Changing a minibinder against a riboflavin kinase domain

The target is a riboflavin kinase domain-containing protein from Bacillota.

Target sequence: MGDQVELSGRVATGRGIAGPATGLAWFRAAMRELWGFEPAPGTLNVIAEGDWREVHRLLLSAGTVLVPPSPDVCCSLMVPARLGRAGRAVSAVLFRPLVHGYAPAQLEFLAPVRLRDALQLQDGDVVTVTLQDAPPARKWFAAAALSDGPVGPGREPSG

Starting minibinder: MSAIERFLKQFEDIFELLVYALKNAKIYYRKGSSDEDKSELKKRFAKSIADYEEYDLKAEIKESGEPPFTEEELDEFVERMKKYFEERLRE

Computed backbone of the complex, before any changes:
Amino acid sequence: MGDQVELSGRVATGRGIAGPATGLAWFRAAMRELWGFEPAPGTLNVIAEGDWREVHRLLLSAGTVLVPPSPDVCCSLMVPARLGRAGRAVSAVLFRPLVHGYAPAQLEFLAPVRLRDALQLQDGDVVTVTLQDAPPARKWFAAAALSDGPVGPGREPSG
Amino acid sequence: MSAIERFLKQFEDIFELLVYALKNAKIYYRKGSSDEDKSELKKRFAKSIADYEEYDLKAEIKESGEPPFTEEELDEFVERMKKYFEERLRE
């Protein structure tokens, strides 16, 4: 089941919900266990200029669900991502909160580095976004506690 | 097929995906989670995604502007899609 979504988007300063979460201990621990990295502070916001409905379909069909400790906070869906610009590409994680009124075309990305710095981005710059349900490149997430093979919900990974 | 039926049919695949997501969710469980904890997380996900998709669907239909719908027609559409969703969940 190797679905892939590829689209363009423009970098924006947005009302990202995940940005403040990058400083929370439970969130950082979850990201470390799921993806093998602790996120750099903040998120990169990108406004999709392609078929954002395909992004939604991928998230529903293959997304990893994160449930916060507080029952008053919405769940979220995550998929592996790659962001490209000017011949460079960086691995990231798309993060979508399941909250009422979240803009359909808004994409938030998490990474162990500040993506604006890594890709030298300013608002309005165009990036290529590739999303997939396959495991991310091992190099980017080499310390990930989660693997796609022997580790299912009933087989908890070490650490 | 009427214009309204054609319009409504385009949302059918989203409800199929909701059923799939609920049945096949890849929920992150912290190390040492009990079966009771995992059951609670599944319930919270199901509620979160149902609230999210029901609201976004209504908003999307209203924003499309075509065909124009009354509030009663939108409510009937949502109820029909909920029944479709429930039938698919029954396995």

Every structure and binding effect described here is predicted by computer, not measured.

Binder S48, in the second helix, touches target C75 and hydrogen-bonds to its backbone. What does S48N do? The change is predicted to be beneficial and enters the parent sequence. Asparagine keeps those contacts and adds target C74 and a hydrogen bond to the L98 backbone, probably because its amide reaches farther.

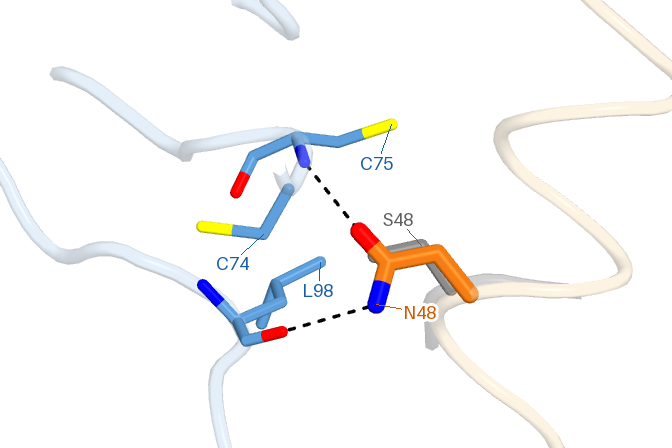
S48N near target C74, C75 and L98, with the old side chain gray, the new one orange and target residues blue. Each close-up shows one of several predicted models, with close polar atoms joined by dashes; the text goes by what most predictions agree on, which may be fewer bonds.

Binder loop residue K26 contacts target A62 and pairs backbones with V65, while D56 has no steady partner. How does K26P with D56A fare? This variant is expected to be a stronger binder and is kept. The pose shifts, P26 retains the pairing, and binder Y28 adds another with target V67. Proline may stiffen the loop, though D56A could also contribute.

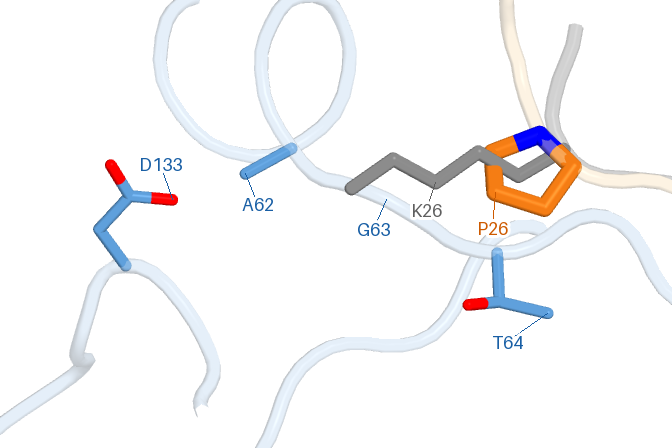
K26P near target A62, G63, T64 and D133.

What follows from Y29D and E53T, when binder Y29 grazes target V67 and G154, and binder E53 hydrogen-bonds to target H56? The pair is predicted to be strongly deleterious. No reliable pose emerges. A charge beside V67 or a shorter reach toward H56 could be responsible.

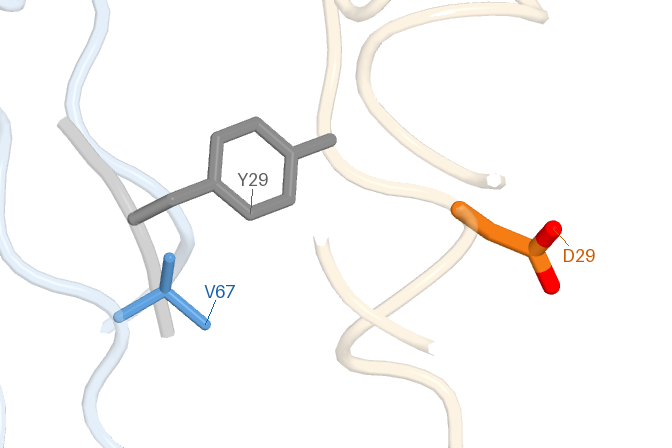
Y29D overlaid on the parent pose, near target V67.

Binder A25 brushes target G63 and V65, binder I49 rests on target L98, and binder D51 and A59 lack steady partners. What about A25L, I49L, D51A and A59V together? A stronger binder is expected, and all four are carried forward. L25 now packs against target L60, A62, G63 and V65, L49 adds target L60, and V59 reaches target P104. Fuller hydrophobic packing probably explains the shared gain.

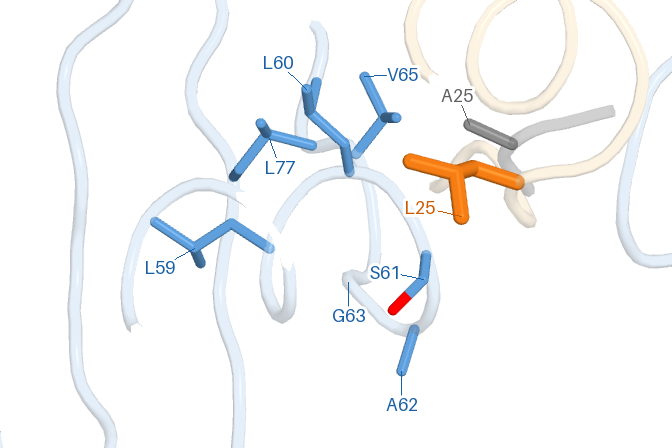
A25L near target L59, L60, S61, A62, G63, V65 and L77.

Binder Y20 lies against target S61, N24 skims target P150, E53 bonds to target H56, and R88 has no steady contact. What do Y20W, N24D, E53D and R88K do? Their predicted effect is severely deleterious. The complex has no dependable arrangement, so the cause is unclear, although tryptophan may be too bulky here.

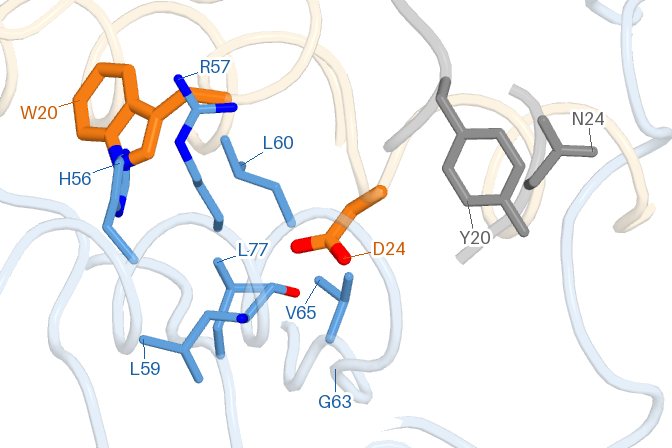
Y20W and N24D overlaid on the parent pose, near target H56, R57, L59, L60, G63, V65 and L77.

How does the binder respond to K23H, P26I, E53Y and A56Q? Its K23 has no steady partner, while P26 contacts target T64, V65, G149 and P150, E53 meets target H56, and A56 grazes target W52 and P104. It is expected to be a much weaker binder. Its placement becomes uncertain, perhaps through a looser loop or crowding near target H56.

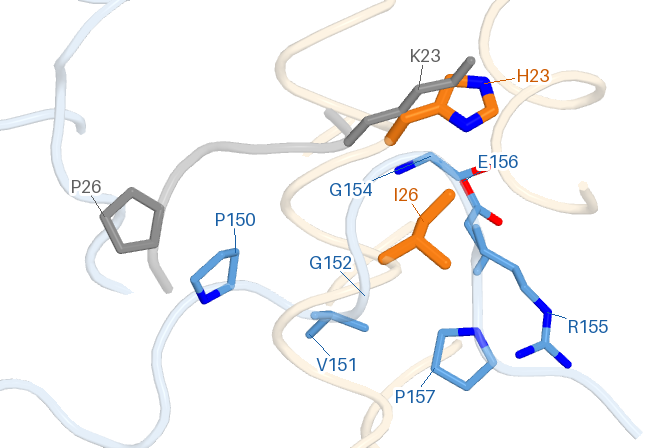
P26I and K23H overlaid on the parent pose, near target P150, V151, G152, G154, R155, E156 and P157.

Binder strand residue I27 packs against target V65, with a backbone hydrogen bond to S147, and the binder's terminal E91 has no steady contact. What comes of I27V with E91L? The prediction is neutral, so the parent sequence stands. Valine still meets target V65 and also touches F141, suggesting that either branched hydrophobic residue fits.

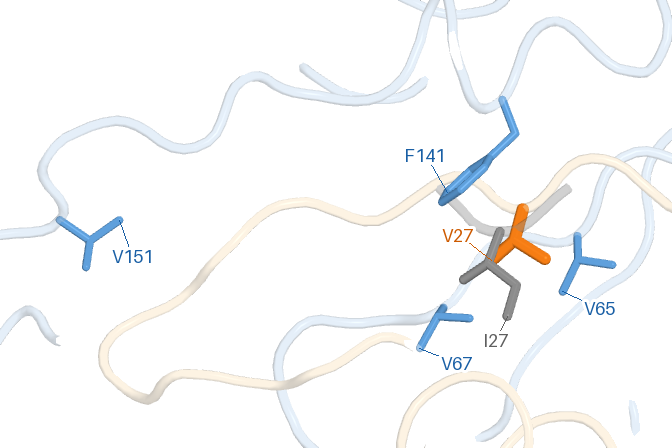
I27V near target V65, V67, F141 and V151.

Binder A21 sits against target L60, and binder E60 lies on target W52 and forms a salt bridge with R53. What happens with A21V and E60R? A far weaker binder is expected. The pose moves, R60 finds no steady partner, and binder Y28 loses its pairing with target V67. Repulsion from target R53 is plausible, but V21, still against L60, may also crowd the interface.

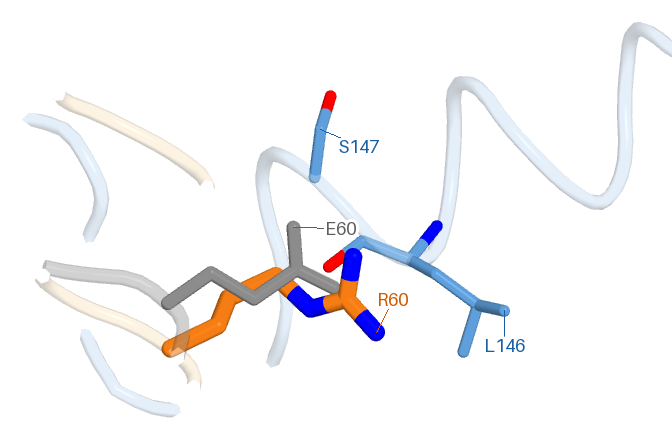
E60R near target L146 and S147, with the earlier binder overlaid on the new pose.

What is the effect of I14L and E91S, given that binder I14 leans on target R57 and E91 has no steady partner? They are predicted to be neutral and are not kept. In a shifted pose, L14 only brushes target R57 and L60, so this contact seems tolerant.

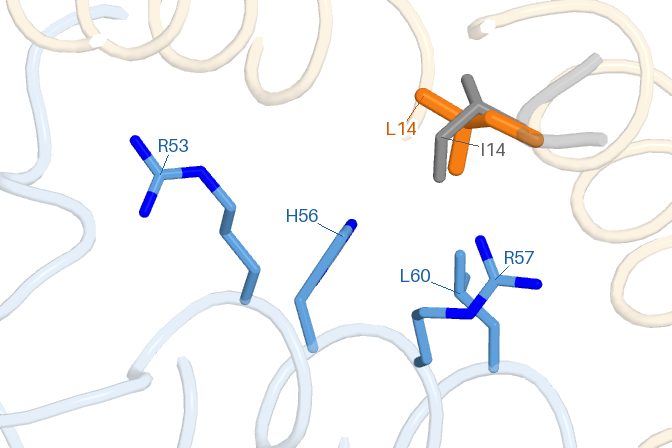
I14L near target R53, H56, R57 and L60.

Binder A21 touches target L60, binder F45 nestles against target V65, L77 and L98, and binder K23 and L89 lack steady contacts. How do A21V, K23L, F45W and L89I fare? The set is predicted to be highly deleterious. No trustworthy pose remains. Larger residues at 21 and 45 may overfill the interface; A21V recurs in a poor variant but is never tested alone.

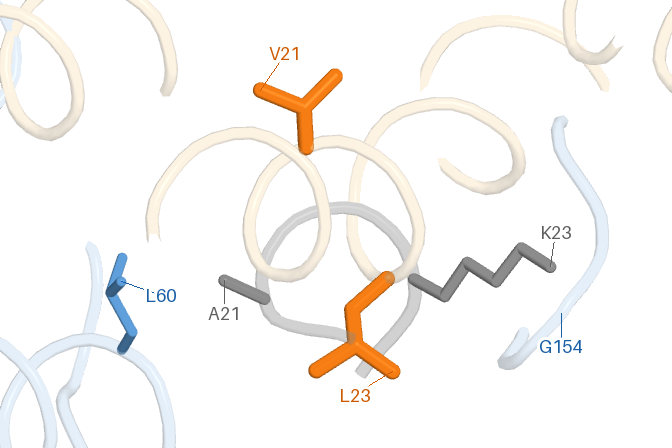
K23L and A21V overlaid on the parent pose, near target L60 and G154.

Binder D13 now only grazes target R57, and binder R88 has no steady partner. What do D13Q and R88K do? Predicted binding is essentially unchanged, and the parent sequence stays. The pose shifts and neither new residue holds a contact, suggesting that these positions contribute little.

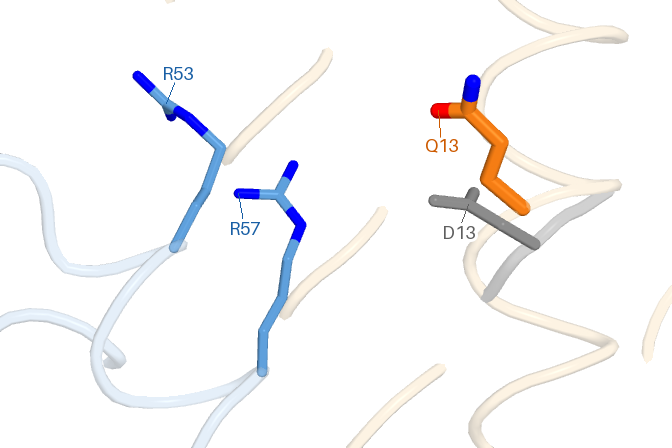
D13Q near target R53 and R57.

Binder E60 contacts target W52 and R53. What does E60D do alone? It is predicted to be neutral and is not adopted. Despite a shift in pose, aspartate keeps both contacts, including the R53 salt bridge, so the negative charge seems to suffice here.

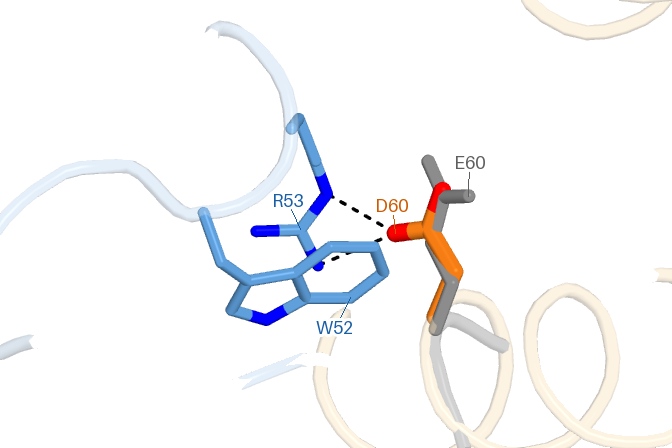
E60D near target W52 and R53.

Binder Y28 packs against target A30, E33, L34 and L66 and hydrogen-bonds to E33. Binder K38 skims target D148, S39 has no steady contact, and E53 meets target H56. What follows from Y28F, K38L, S39D and E53D? The variant is expected to be a weaker binder. F28 keeps its packing and backbone pairing but loses the E33 bond, while D53 still bonds to H56 with less packing. Either loss could matter.

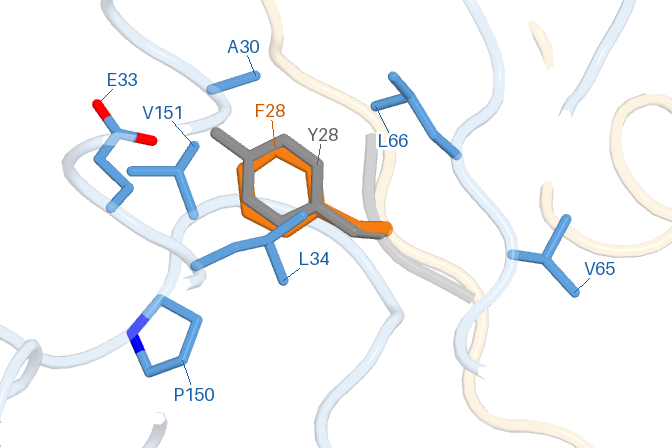
Y28F near target A30, E33, L34, V65, L66, P150 and V151.

Binder L25 fits against target L60, A62, G63 and V65. How does L25W compare? It is predicted to be sharply deleterious. The binder moves, W25 lands on target W140, and binder P26 loses its pairing with target V65. The site apparently has room for leucine but not tryptophan.

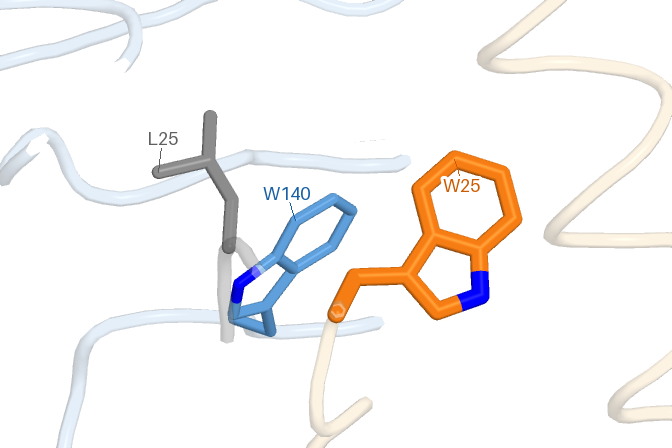
L25W near target W140, with the earlier binder overlaid on the new pose.

Binder loop residue R30 forms a salt bridge with target E33, while binder D37 has no steady partner. What about R30V with D37T? The pair is predicted to be beneficial and joins the parent sequence. V30 packs against target W26, P68 and P69 and pairs backbones with V67, while T37 makes no steady contact. Longer strand pairing and nonpolar packing probably outweigh the salt bridge, though neither change is tested alone.

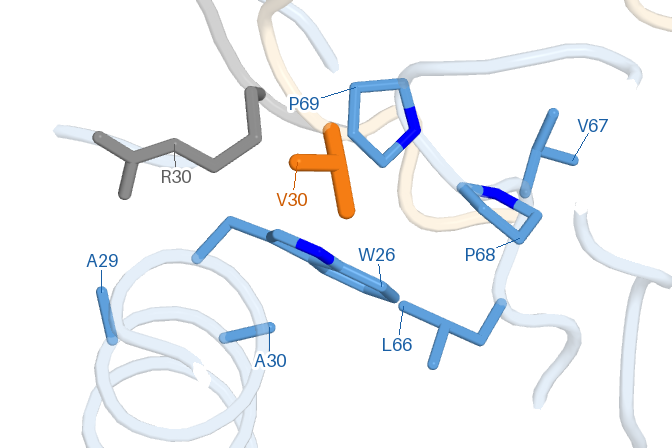
R30V near target W26, A29, A30, L66, V67, P68 and P69.

Binder Y55 lies along target H100, G101 and Y102. What does Y55G do? A much weaker binder is expected. No convincing pose is found, probably because glycine both removes the ring's packing and destabilizes the helix.

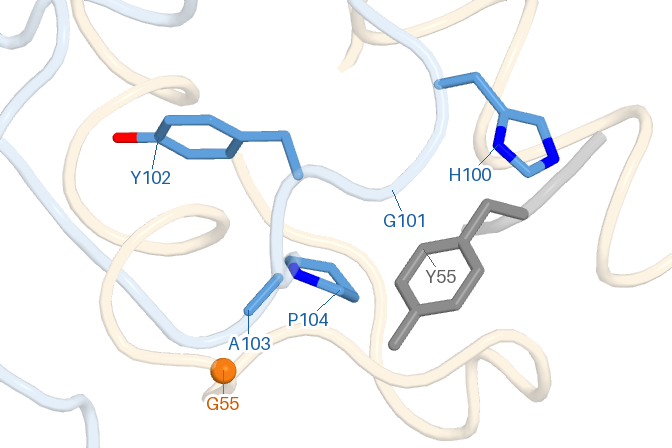
Y55G overlaid on the parent pose, near target H100, G101, Y102, A103 and P104.

Binder E54 touches target H100, and binder E60 now contacts target W52 and R53, hydrogen-bonds to H56 and forms a salt bridge with R57. What comes of E54D with E60D? The predicted effect is deleterious. D54 adds a hydrogen bond to target H100, but D60 bridges to R53 and loses H56 and R57. Glutamate's reach may matter more in this parent sequence, although E54D could share the cost.

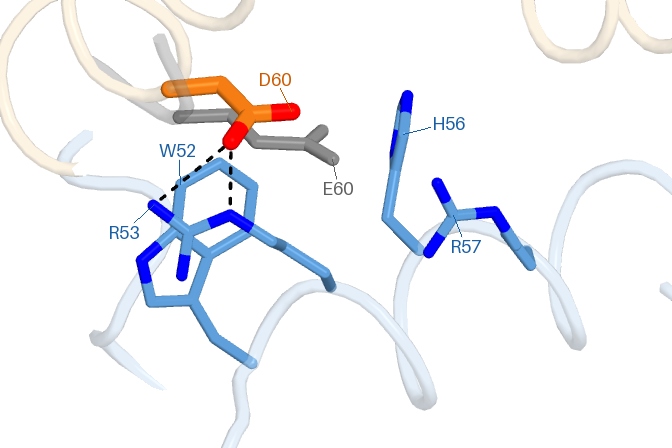
E60D near target W52, R53, H56 and R57.

Binder I27 rests on target V65. What happens with I27K? The change is predicted to be strongly deleterious. Lysine hydrogen-bonds to the target G63 backbone instead, and binder L25 loses target L60, A62 and G63. A charged side chain probably suits this nonpolar surface poorly.

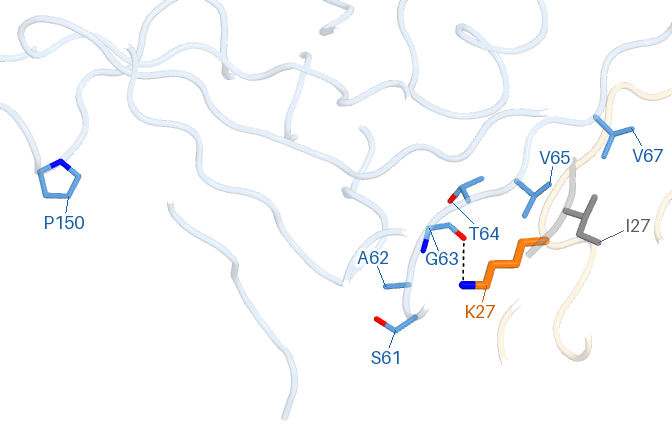
I27K near target S61, A62, G63, T64, V65, V67 and P150.

The best design carries A25L, K26P, R30V, D37T, S48N, I49L, D51A, D56A and A59V. It is expected to be a far stronger binder than the starting design, and its interface is predicted with confidence.

Final sequence: MSAIERFLKQFEDIFELLVYALKNLPIYYVKGSSDETKSELKKRFAKNLAAYEEYALKVEIKESGEPPFTEEELDEFVERMKKYFEERLRE

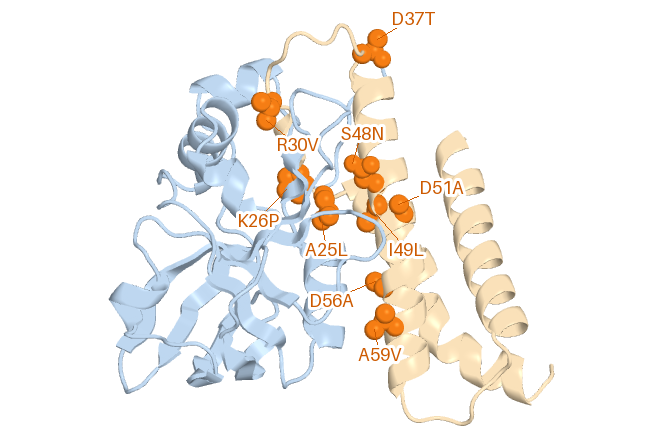
The final complex, with the target pale blue, the binder pale orange and side chains that differ from the start as orange spheres.

The predictions favor a binder whose residues 26 to 30 pair backbones with target V65 and V67. Around that strand, they favor leucine at 25, proline at 26, isoleucine or valine at 27, tyrosine at 28 to reach target E33, and valine at 30 against target W26, P68 and P69. The binder's first helix covers target L60 with L17, L18 and a small A21. Along its second helix, the predictions favor F45 and L49 against target L98, asparagine at 48 for the target C75 backbone, tyrosines at 52 and 55 near target R96 and H100 to Y102, and glutamates at 53 and 60 facing target H56 and R57.

They disfavor tryptophan at binder position 25, lysine at 27 and glycine at 55. Evidence from combined changes also argues, less firmly, against extra bulk at 21 or 45, replacing E53, and a positive charge at 60.